# Designing an antibody against an Acinetobacter DUF1364 protein

How does an antibody grip a surface where water competes for most of the contacts? The site on this target, a DUF1364 domain-containing protein from Acinetobacter, combines polar, partly acidic loops with helices bearing histidines and a few hydrophobic groups. Burying such a surface strips away water, a cost the binder has to repay.

Target sequence: MSKAERISEHLRQFAKHQPCTLRLPGVCSDDAQHETTVMCHLSIGMRGVGMKVNDLFSIHACHTCHDALDRRRGDIEIDEGDVLKALCRTLELRMRAGLIQVKGMPQ

Starting antibody Fv: VH: EVKLEESGGGLVQPGGSMKLSCAASGFLLMVVWMDWVRQSPEKGLEWVAEIKLKINNYATNYAESVKGRFTISRDDSRSVVYLQMNNLKPEDTGIYYCTGNGYEYWGQGTTLTVSS VL: DIVLTQSPASLAVSLGQRATISCRASESLYSSRVNYLNWFQQKAGQPPKFLIYAASLLQSGVPARFSGSGSGTDFSLIIHPVEEDDTAVYFCQQKLRYPWTFGGGTKLEIK

Co-folded model of the target and the binder:
Amino acid sequence: MSKAERISEHLRQFAKHQPCTLRLPGVCSDDAQHETTVMCHLSIGMRGVGMKVNDLFSIHACHTCHDALDRRRGDIEIDEGDVLKALCRTLELRMRAGLIQVKGMPQ
Amino acid sequence: EVKLEESGGGLVQPGGSMKLSCAASGFLLMVVWMDWVRQSPEKGLEWVAEIKLKINNYATNYAESVKGRFTISRDDSRSVVYLQMNNLKPEDTGIYYCTGNGYEYWGQGTTLTVSS
Amino acid sequence: DIVLTQSPASLAVSLGQRATISCRASESLYSSRVNYLNWFQQKAGQPPKFLIYAASLLQSGVPARFSGSGSGTDFSLIIHPVEEDDTAVYFCQQKLRYPWTFGGGTKLEIK
């Protein structure tokens, strides 16, 4: 149950070749080809007792931004504002791609 | 299970035309970049064409050797990618693979032979 | 076009040993902190299988005995330890700029 609900293949597939949305200054290696972009799950306090983690709580990150977020190494600090912007940018990309639609709104 | 299945290959005279189809299943085609790659004993592996997503205005790119003669297209509602090939030359002979999601998915290929 | 030259054209390696396949590019593939070099495996009668991207990043599901190294113009695919199932032709590909070009391939046989 929990494995299938934590990962959506469509969201993972879509992330390939999409822009890095995290864009950490001095860290980001993203370019016009987006060769290393992957879906990166956010582990910030979104799980509660009895709550399921939605795969939508993820961003698109190039490999250097992904590594920085996972490792939190010494001289690299991750601004929560950058993560929030990444989530918003990723949400917008998913909506434009048709992976997310608001029911009842004209398309 | 992801599956890509090419069809439409065969024997054709120089100057002729052929349309290849690639049927996709087990994934959502509309969120995946798609490419055609061909292979021959003489030239090895050769990238042919790519087509991007609706959010990229279905942008396409072609190898110089096929530009102006080949057209890649997609029908996301039917989960099919096409390669229209016009003014075929003997040099276009080979196995044509449909591939997607940054080369993660590959079909088994369809053979095109351009010969008189 | 960026030309990729693979060497050797073929090699035979004993089971359990190390195989090293080289790819040299006609110009640097390094840009924006990325080396734009992919590796593929192709077994007889099958389509290519994606192994490595960005010179050293393993594609999902690829065994850790495959690794990639190199930067700029000189790259290597390393298989250690080699297994019987590794008999195939291996191709490099550059993704720095259009057209995406491939190397000529290296045939690996297990003794």

All structures and binding effects here are computed predictions, not measurements. Numbering is sequential along each chain. Each mutant is built from and compared with the reference, the best design so far.

## Light-chain Y53→R

Light-chain Y53, a framework residue, rests against target T36. With arginine here, the modelled interaction gets weaker. R53 only grazes target V38, and a salt bridge gained between heavy-chain E104 and target K16 does not compensate. The lost ring packing is the likely cost.

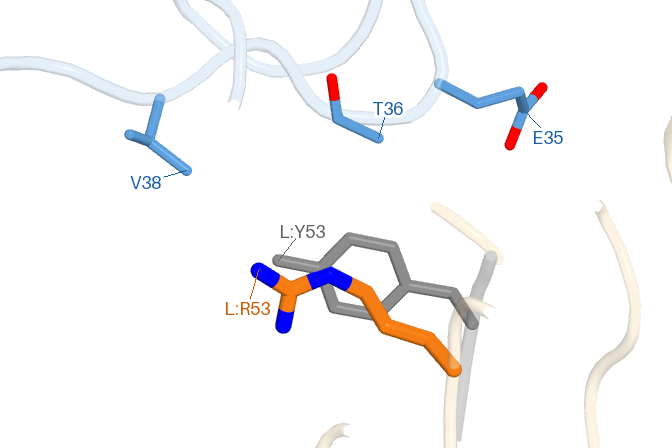
Light-chain Y53→R near target T36 and V38, with the old side chain gray, the new one orange and target residues blue. Only one of the repeated predictions is pictured each time, with dashes for its possible hydrogen bonds; a bond that most other predictions lack is treated as absent in the text.

## Light-chain S32→N

In CDR-L1, light-chain S32 lies at the limit of contact with target S29 and D31. Asparagine strengthens the modelled interaction, and this mutant becomes the reference. N32 sits against target S29 and hydrogen-bonds to the backbone of S29 and D30. Its amide probably spans a gap too wide for serine.

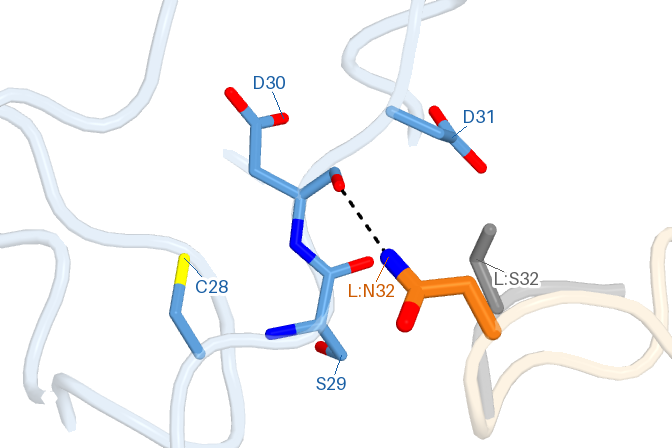
Light-chain S32→N beside target C28, S29, D30 and D31.

## Heavy-chain M30→R

Heavy-chain M30, in CDR-H1, lies against target G98. The modelled interaction is about the same with arginine, so the reference stays. R30 hydrogen-bonds to the backbone of target A97 and G98, perhaps only repaying the cost of removing water from its charge.

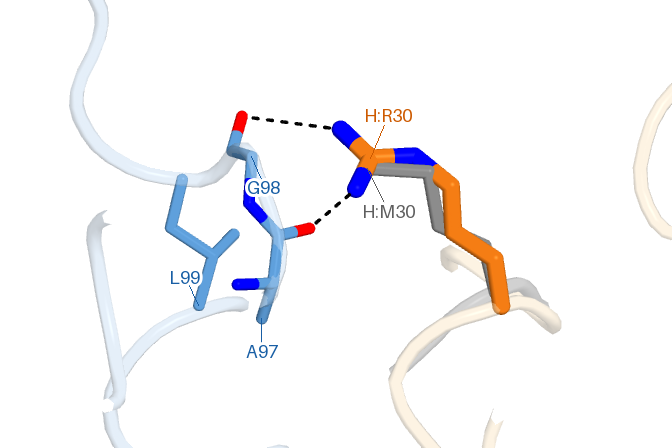
Heavy-chain M30→R beside target A97, G98 and L99.

## Heavy-chain L53→G

This mutation removes a CDR-H2 side chain that contacts target F14. The modelled interaction hardly changes, and leucine stays. G53 makes no lasting contact, while heavy-chain I55 picks up target L93. The leucine's packing seems to be minor or easily replaced.

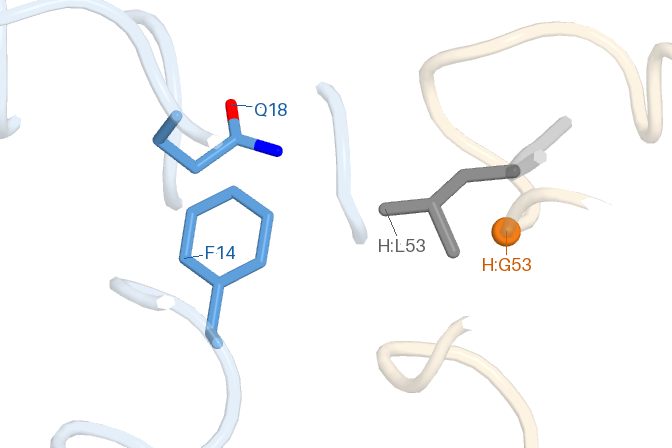
Heavy-chain L53→G near target F14 and Q18.

## Light-chain Y53→F

Phenylalanine takes the hydroxyl off the light-chain ring that meets target T36. The modelled interaction holds steady, and the reference is unchanged. F53 still contacts T36. Together with the arginine result, this suggests that the ring matters more than its hydroxyl.

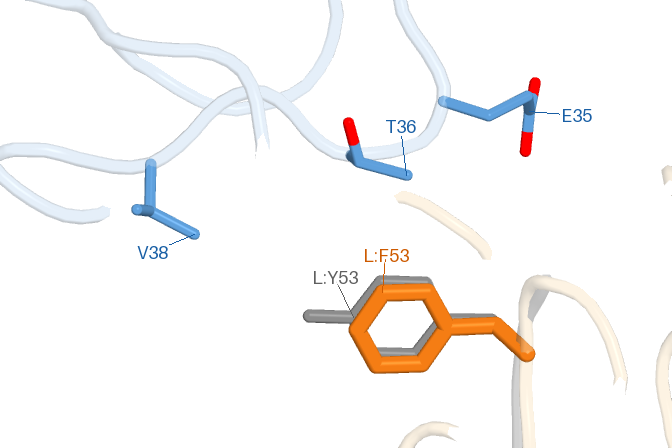
Light-chain Y53→F near target E35, T36 and V38.

## Heavy-chain L28→H

Heavy-chain L28, in CDR-H1, leans on target H10. Histidine leaves the modelled interaction much as it was and is not kept. It preserves the packing and adds a hydrogen bond to H10, which may be worth no more than the bonds to water it replaces.

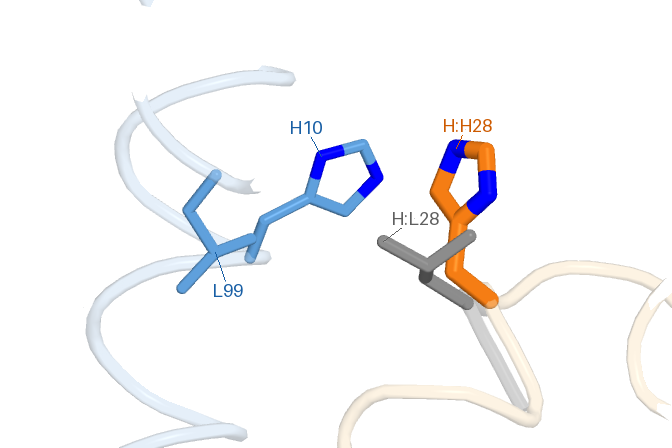
Heavy-chain L28→H beside target H10 and L99.

## Heavy-chain L53→I and G102→D, light-chain L57→V

Heavy-chain L53 contacts target F14, and heavy-chain G102, in CDR-H3, skims target K16 and H17. Light-chain L57, in CDR-L2, meets target T36 and H63. Together the mutations weaken the modelled interaction and are dropped.

Heavy-chain I53 retains its contact, while light-chain V57 keeps only target H63. Heavy-chain D102 presses on target K16 and H17 and hydrogen-bonds to the latter, but brings its negative charge close to target E35. Repulsion is a plausible cause, though no mutation is isolated.

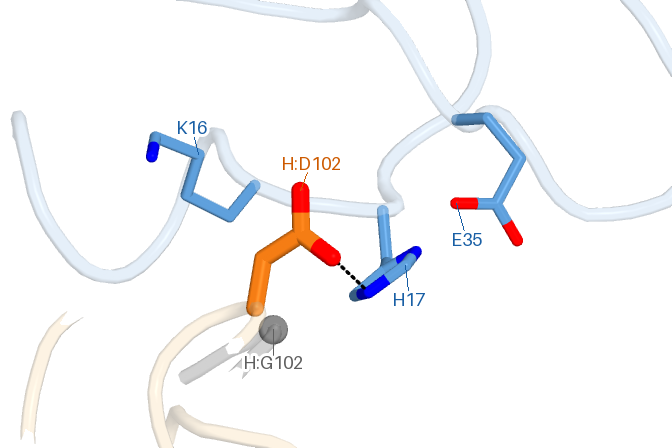
Heavy-chain G102→D among target K16, H17 and E35.

## Light-chain R33→N

From CDR-L1, light-chain R33 hydrogen-bonds to the backbone of target G26 and C28 and touches S29. The modelled interaction becomes weaker with asparagine, so arginine stays. N33 merely brushes target S29 and H63, and is probably too short to make those backbone bonds.

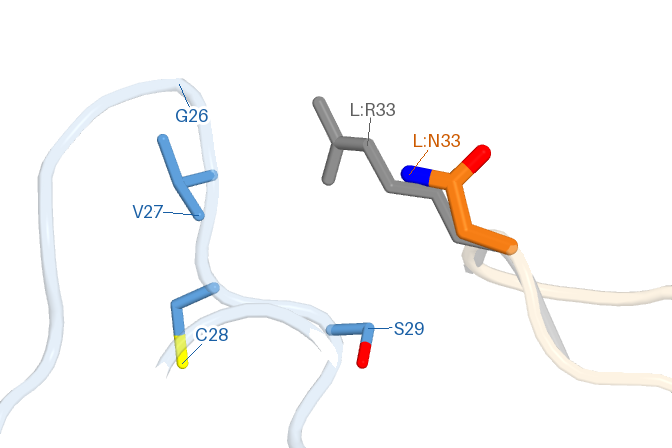
Light-chain R33→N along target G26, V27, C28 and S29.

## Heavy-chain Y105→D

Heavy-chain Y105, in CDR-H3, hydrogen-bonds to target Q13. Aspartate gives a weaker modelled interaction and is discarded. D105 finds no stable partner on the target, although heavy-chain E104 gains a salt bridge to target K16. The penalty could come from the lost contact, the added negative charge, or both.

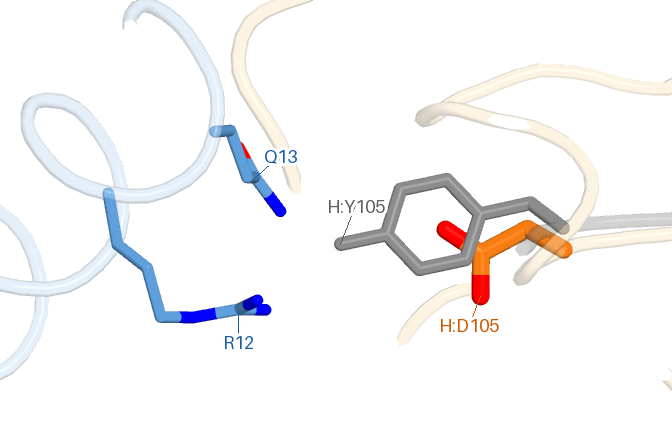
Heavy-chain Y105→D near target R12 and Q13.

## Heavy-chain L28→A, M30→R and Y105→V

These three heavy-chain residues contact target H10, G98 and Q13, respectively. Changing them together has little effect on the modelled interaction, and the reference stands.

Heavy-chain A28 still meets target H10, but R30 makes only glancing contact and V105 has no steady partner. Heavy-chain E104 pairs with target K16, and light-chain R33 gains target V27. Losing the tyrosine is thus tolerated here, either because other changes offset it or because valine avoids aspartate's charge.

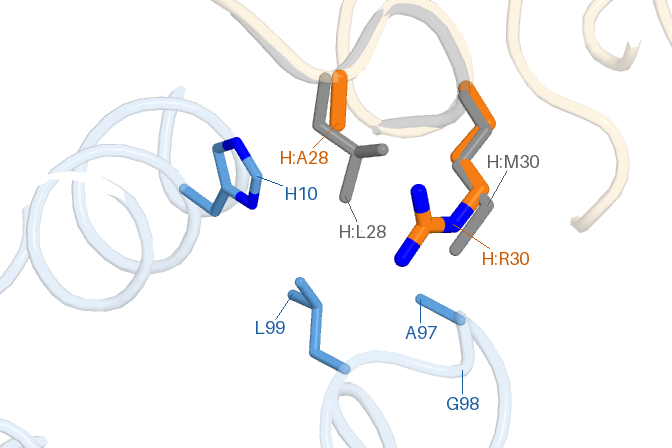
Heavy-chain L28→A and M30→R near target H10, A97 and G98.

## Heavy-chain G102→K

With no side chain, heavy-chain G102 scarcely reaches target K16 and H17. The modelled interaction gets stronger with lysine, making this mutant the reference.

K102 lies against target H17 and hydrogen-bonds to the backbone of target K16, Q33 and H34. Target H17 also gains packing from heavy-chain V32 and hydrogen bonds with the backbone of heavy-chain V31 and W33. A few contacts go, including the salt bridge from heavy-chain E104 to target R12. Lysine likely works by reaching carbonyl oxygens on both helix and loop with its positive tip.

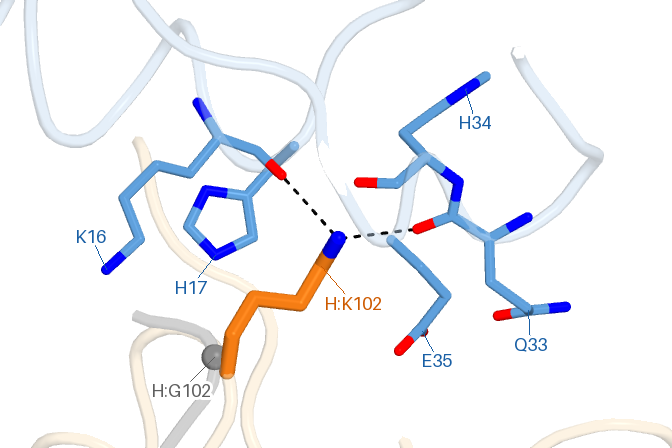
Heavy-chain G102→K among target K16, H17, Q33 and H34.

## Heavy-chain V31→S and K102→W, light-chain V34→K

Heavy-chain V31, in CDR-H1, nestles against target F14 and L99, heavy-chain K102 holds the target backbone, and light-chain V34 grazes target S29. This mutant's modelled interaction is far weaker, and it is set aside.

Its position on the target cannot be predicted reliably, so no new contacts explain the result. Losing both the lysine's bonds and the valine's hydrophobic packing is a reasonable suspicion.

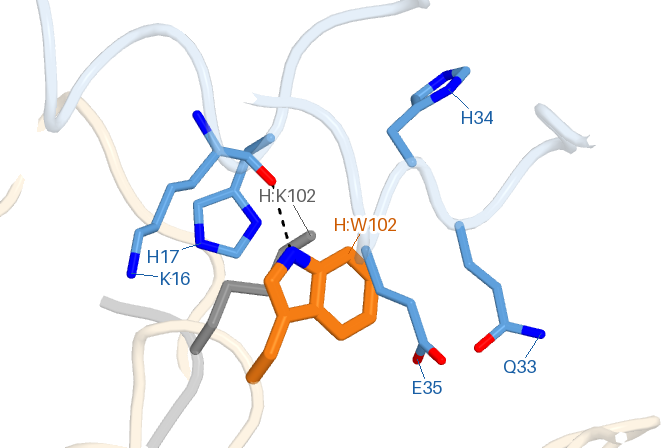
Heavy-chain K102→W with target K16, H17, Q33 and H34.

## Heavy-chain L28→A and L53→I, light-chain Y53→F

The original side chains rest on target H10, F14 and T36, in that order. The modelled interaction stays about level, and none of the mutations is kept. Each replacement retains its partner, suggesting that these contacts tolerate some variation in shape.

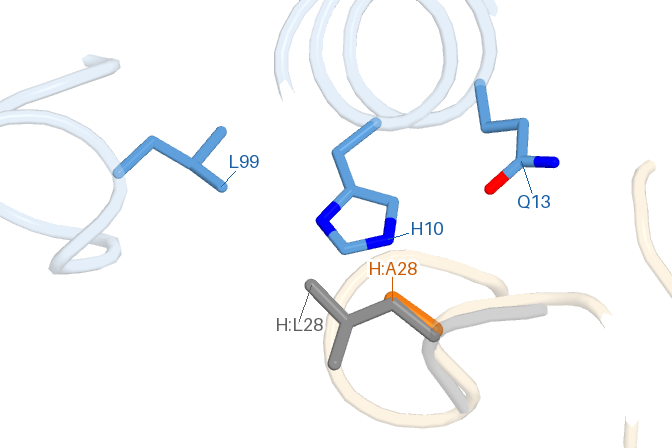
Heavy-chain L28→A near target H10, Q13 and L99.

## Heavy-chain M30→R and I55→Q, light-chain Y36→M

In the current reference, heavy-chain M30 just reaches target A97, and heavy-chain I55, in CDR-H2, contacts target R96. Light-chain Y36, in CDR-L1, lies across target D31 and E35 and hydrogen-bonds to D31. A stronger modelled interaction results, and all three mutations enter the reference.

Heavy-chain R30 hydrogen-bonds to the backbone of target A97 and G98, and heavy-chain Q55 to target Q18. Light-chain M36 keeps the packing without the hydrogen bond. Heavy-chain K52 also gains a bond to target Q33, while heavy-chain L53 leaves target F14. The added polar contacts may explain the gain, but no single mutation can be credited, and M30→R alone was neutral earlier.

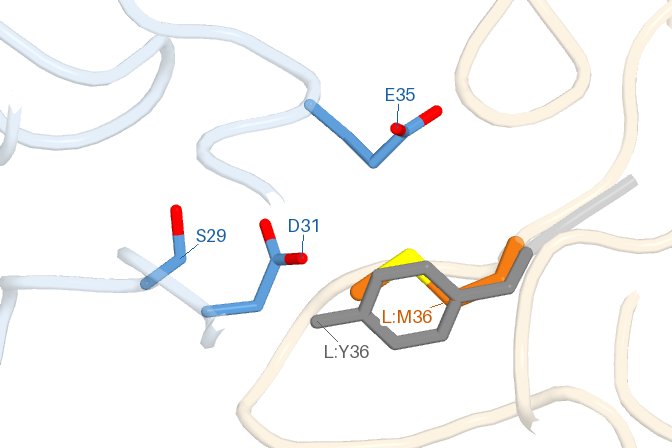
Light-chain Y36→M beside target S29, D31 and E35.

## Heavy-chain V31→I and W33→F, light-chain N32→R

Heavy-chain V31 contacts target F14 and L99, and heavy-chain W33 covers target H17, Q33 and H34. Light-chain N32 engages target S29 and the D30 backbone. The modelled interaction is essentially unchanged, so the reference remains.

Heavy-chain I31 meets target H10 and F14, heavy-chain F33 covers only target H17, and both keep their backbone bonds to that histidine. Light-chain R32 reproduces the asparagine's contacts. Preserving these bonds may be why the substitutions are tolerated.

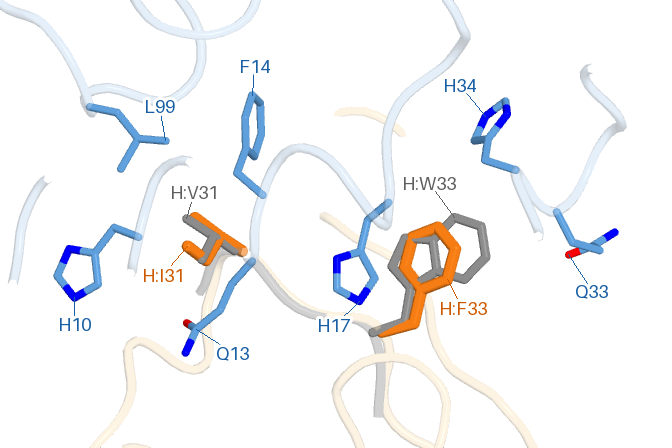
Heavy-chain V31→I and W33→F near target H10, F14, H17 and Q33.

## Heavy-chain L53→F

Heavy-chain L53 now only skirts target H17 and Q18. Phenylalanine makes no appreciable difference to the modelled interaction and is not adopted. Its ring does reach target F14 and H17, but since glycine was also neutral, packing from this position appears to count for little.

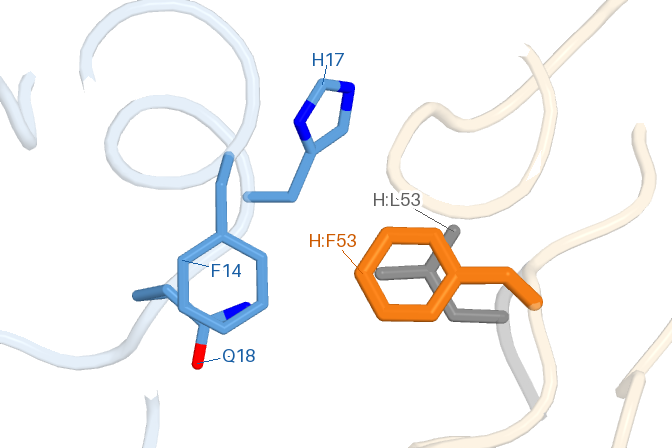
Heavy-chain L53→F beside target F14, H17 and Q18.

## Heavy-chain V31→P, light-chain N32→Q and L57→A

Heavy-chain V31 touches target F14 and L99 and bonds through its backbone to target H17. Light-chain N32 holds target S29 and D30, and light-chain L57 meets target H63. The modelled interaction gets far weaker, and the mutant is dropped.

Heavy-chain P31 retains only target F14, and both light-chain replacements nearly lose contact. Target H17 also loses packing from heavy-chain V32 and its bond to the heavy-chain W33 backbone. Proline lacks a backbone NH and restricts loop shape, so it may disturb CDR-H1, though the light-chain losses could contribute too.

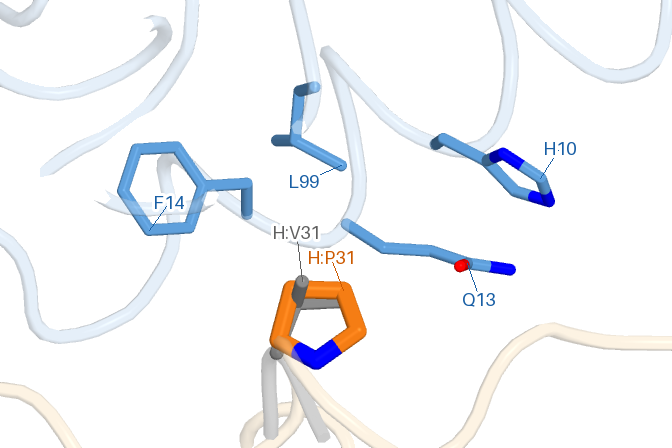
Heavy-chain V31→P near target H10, F14 and L99.

## Combined design: heavy-chain M30→R, I55→Q and G102→K, light-chain S32→N and Y36→M

The best design carries these five mutations. Its modelled interaction is far stronger than the starting antibody's, and its interface is predicted with confidence.

Final antibody Fv: VH: EVKLEESGGGLVQPGGSMKLSCAASGFLLRVVWMDWVRQSPEKGLEWVAEIKLKQNNYATNYAESVKGRFTISRDDSRSVVYLQMNNLKPEDTGIYYCTGNKYEYWGQGTTLTVSS VL: DIVLTQSPASLAVSLGQRATISCRASESLYSNRVNMLNWFQQKAGQPPKFLIYAASLLQSGVPARFSGSGSGTDFSLIIHPVEEDDTAVYFCQQKLRYPWTFGGGTKLEIK

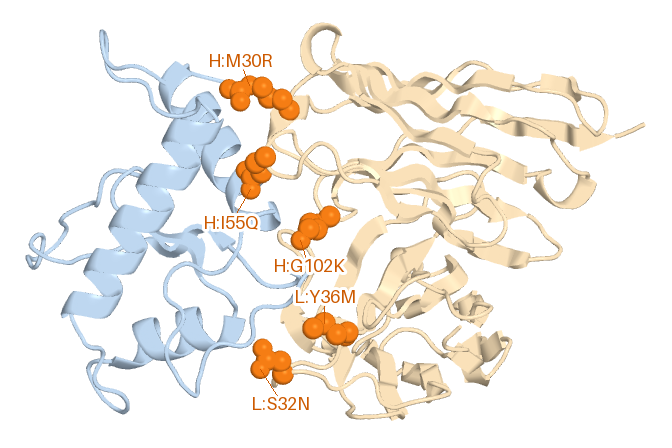
The final complex, with the target pale blue, the antibody pale orange and side chains that differ from the start as orange spheres.

## What this target wants from a binder

The predictions favor hydrogen-bond donors that reach the target's backbone. The clearest cases are lysine at heavy-chain 102, linking target K16 to Q33 and H34, and light-chain N32 and R33, along the target loop from G26 to D30. Heavy-chain R30 and Q55 with light-chain M36 are favored as a set.

Around these, the models favor a small branched hydrophobic residue at heavy-chain 31 against target F14, an aromatic at heavy-chain 33, and a CDR-H1 backbone able to bond to target H17. Light-chain 53 prefers a ring against target T36. Heavy-chain 28 and 53 are permissive, and extra contacts there bring no clear predicted gain.

The predictions argue against shortening light-chain R33, placing arginine at light-chain 53, or placing aspartate at heavy-chain 105. On the less certain evidence of combined mutations, they also disfavor aspartate or tryptophan at heavy-chain 102, serine or proline at heavy-chain 31, and smaller side chains at light-chain 57.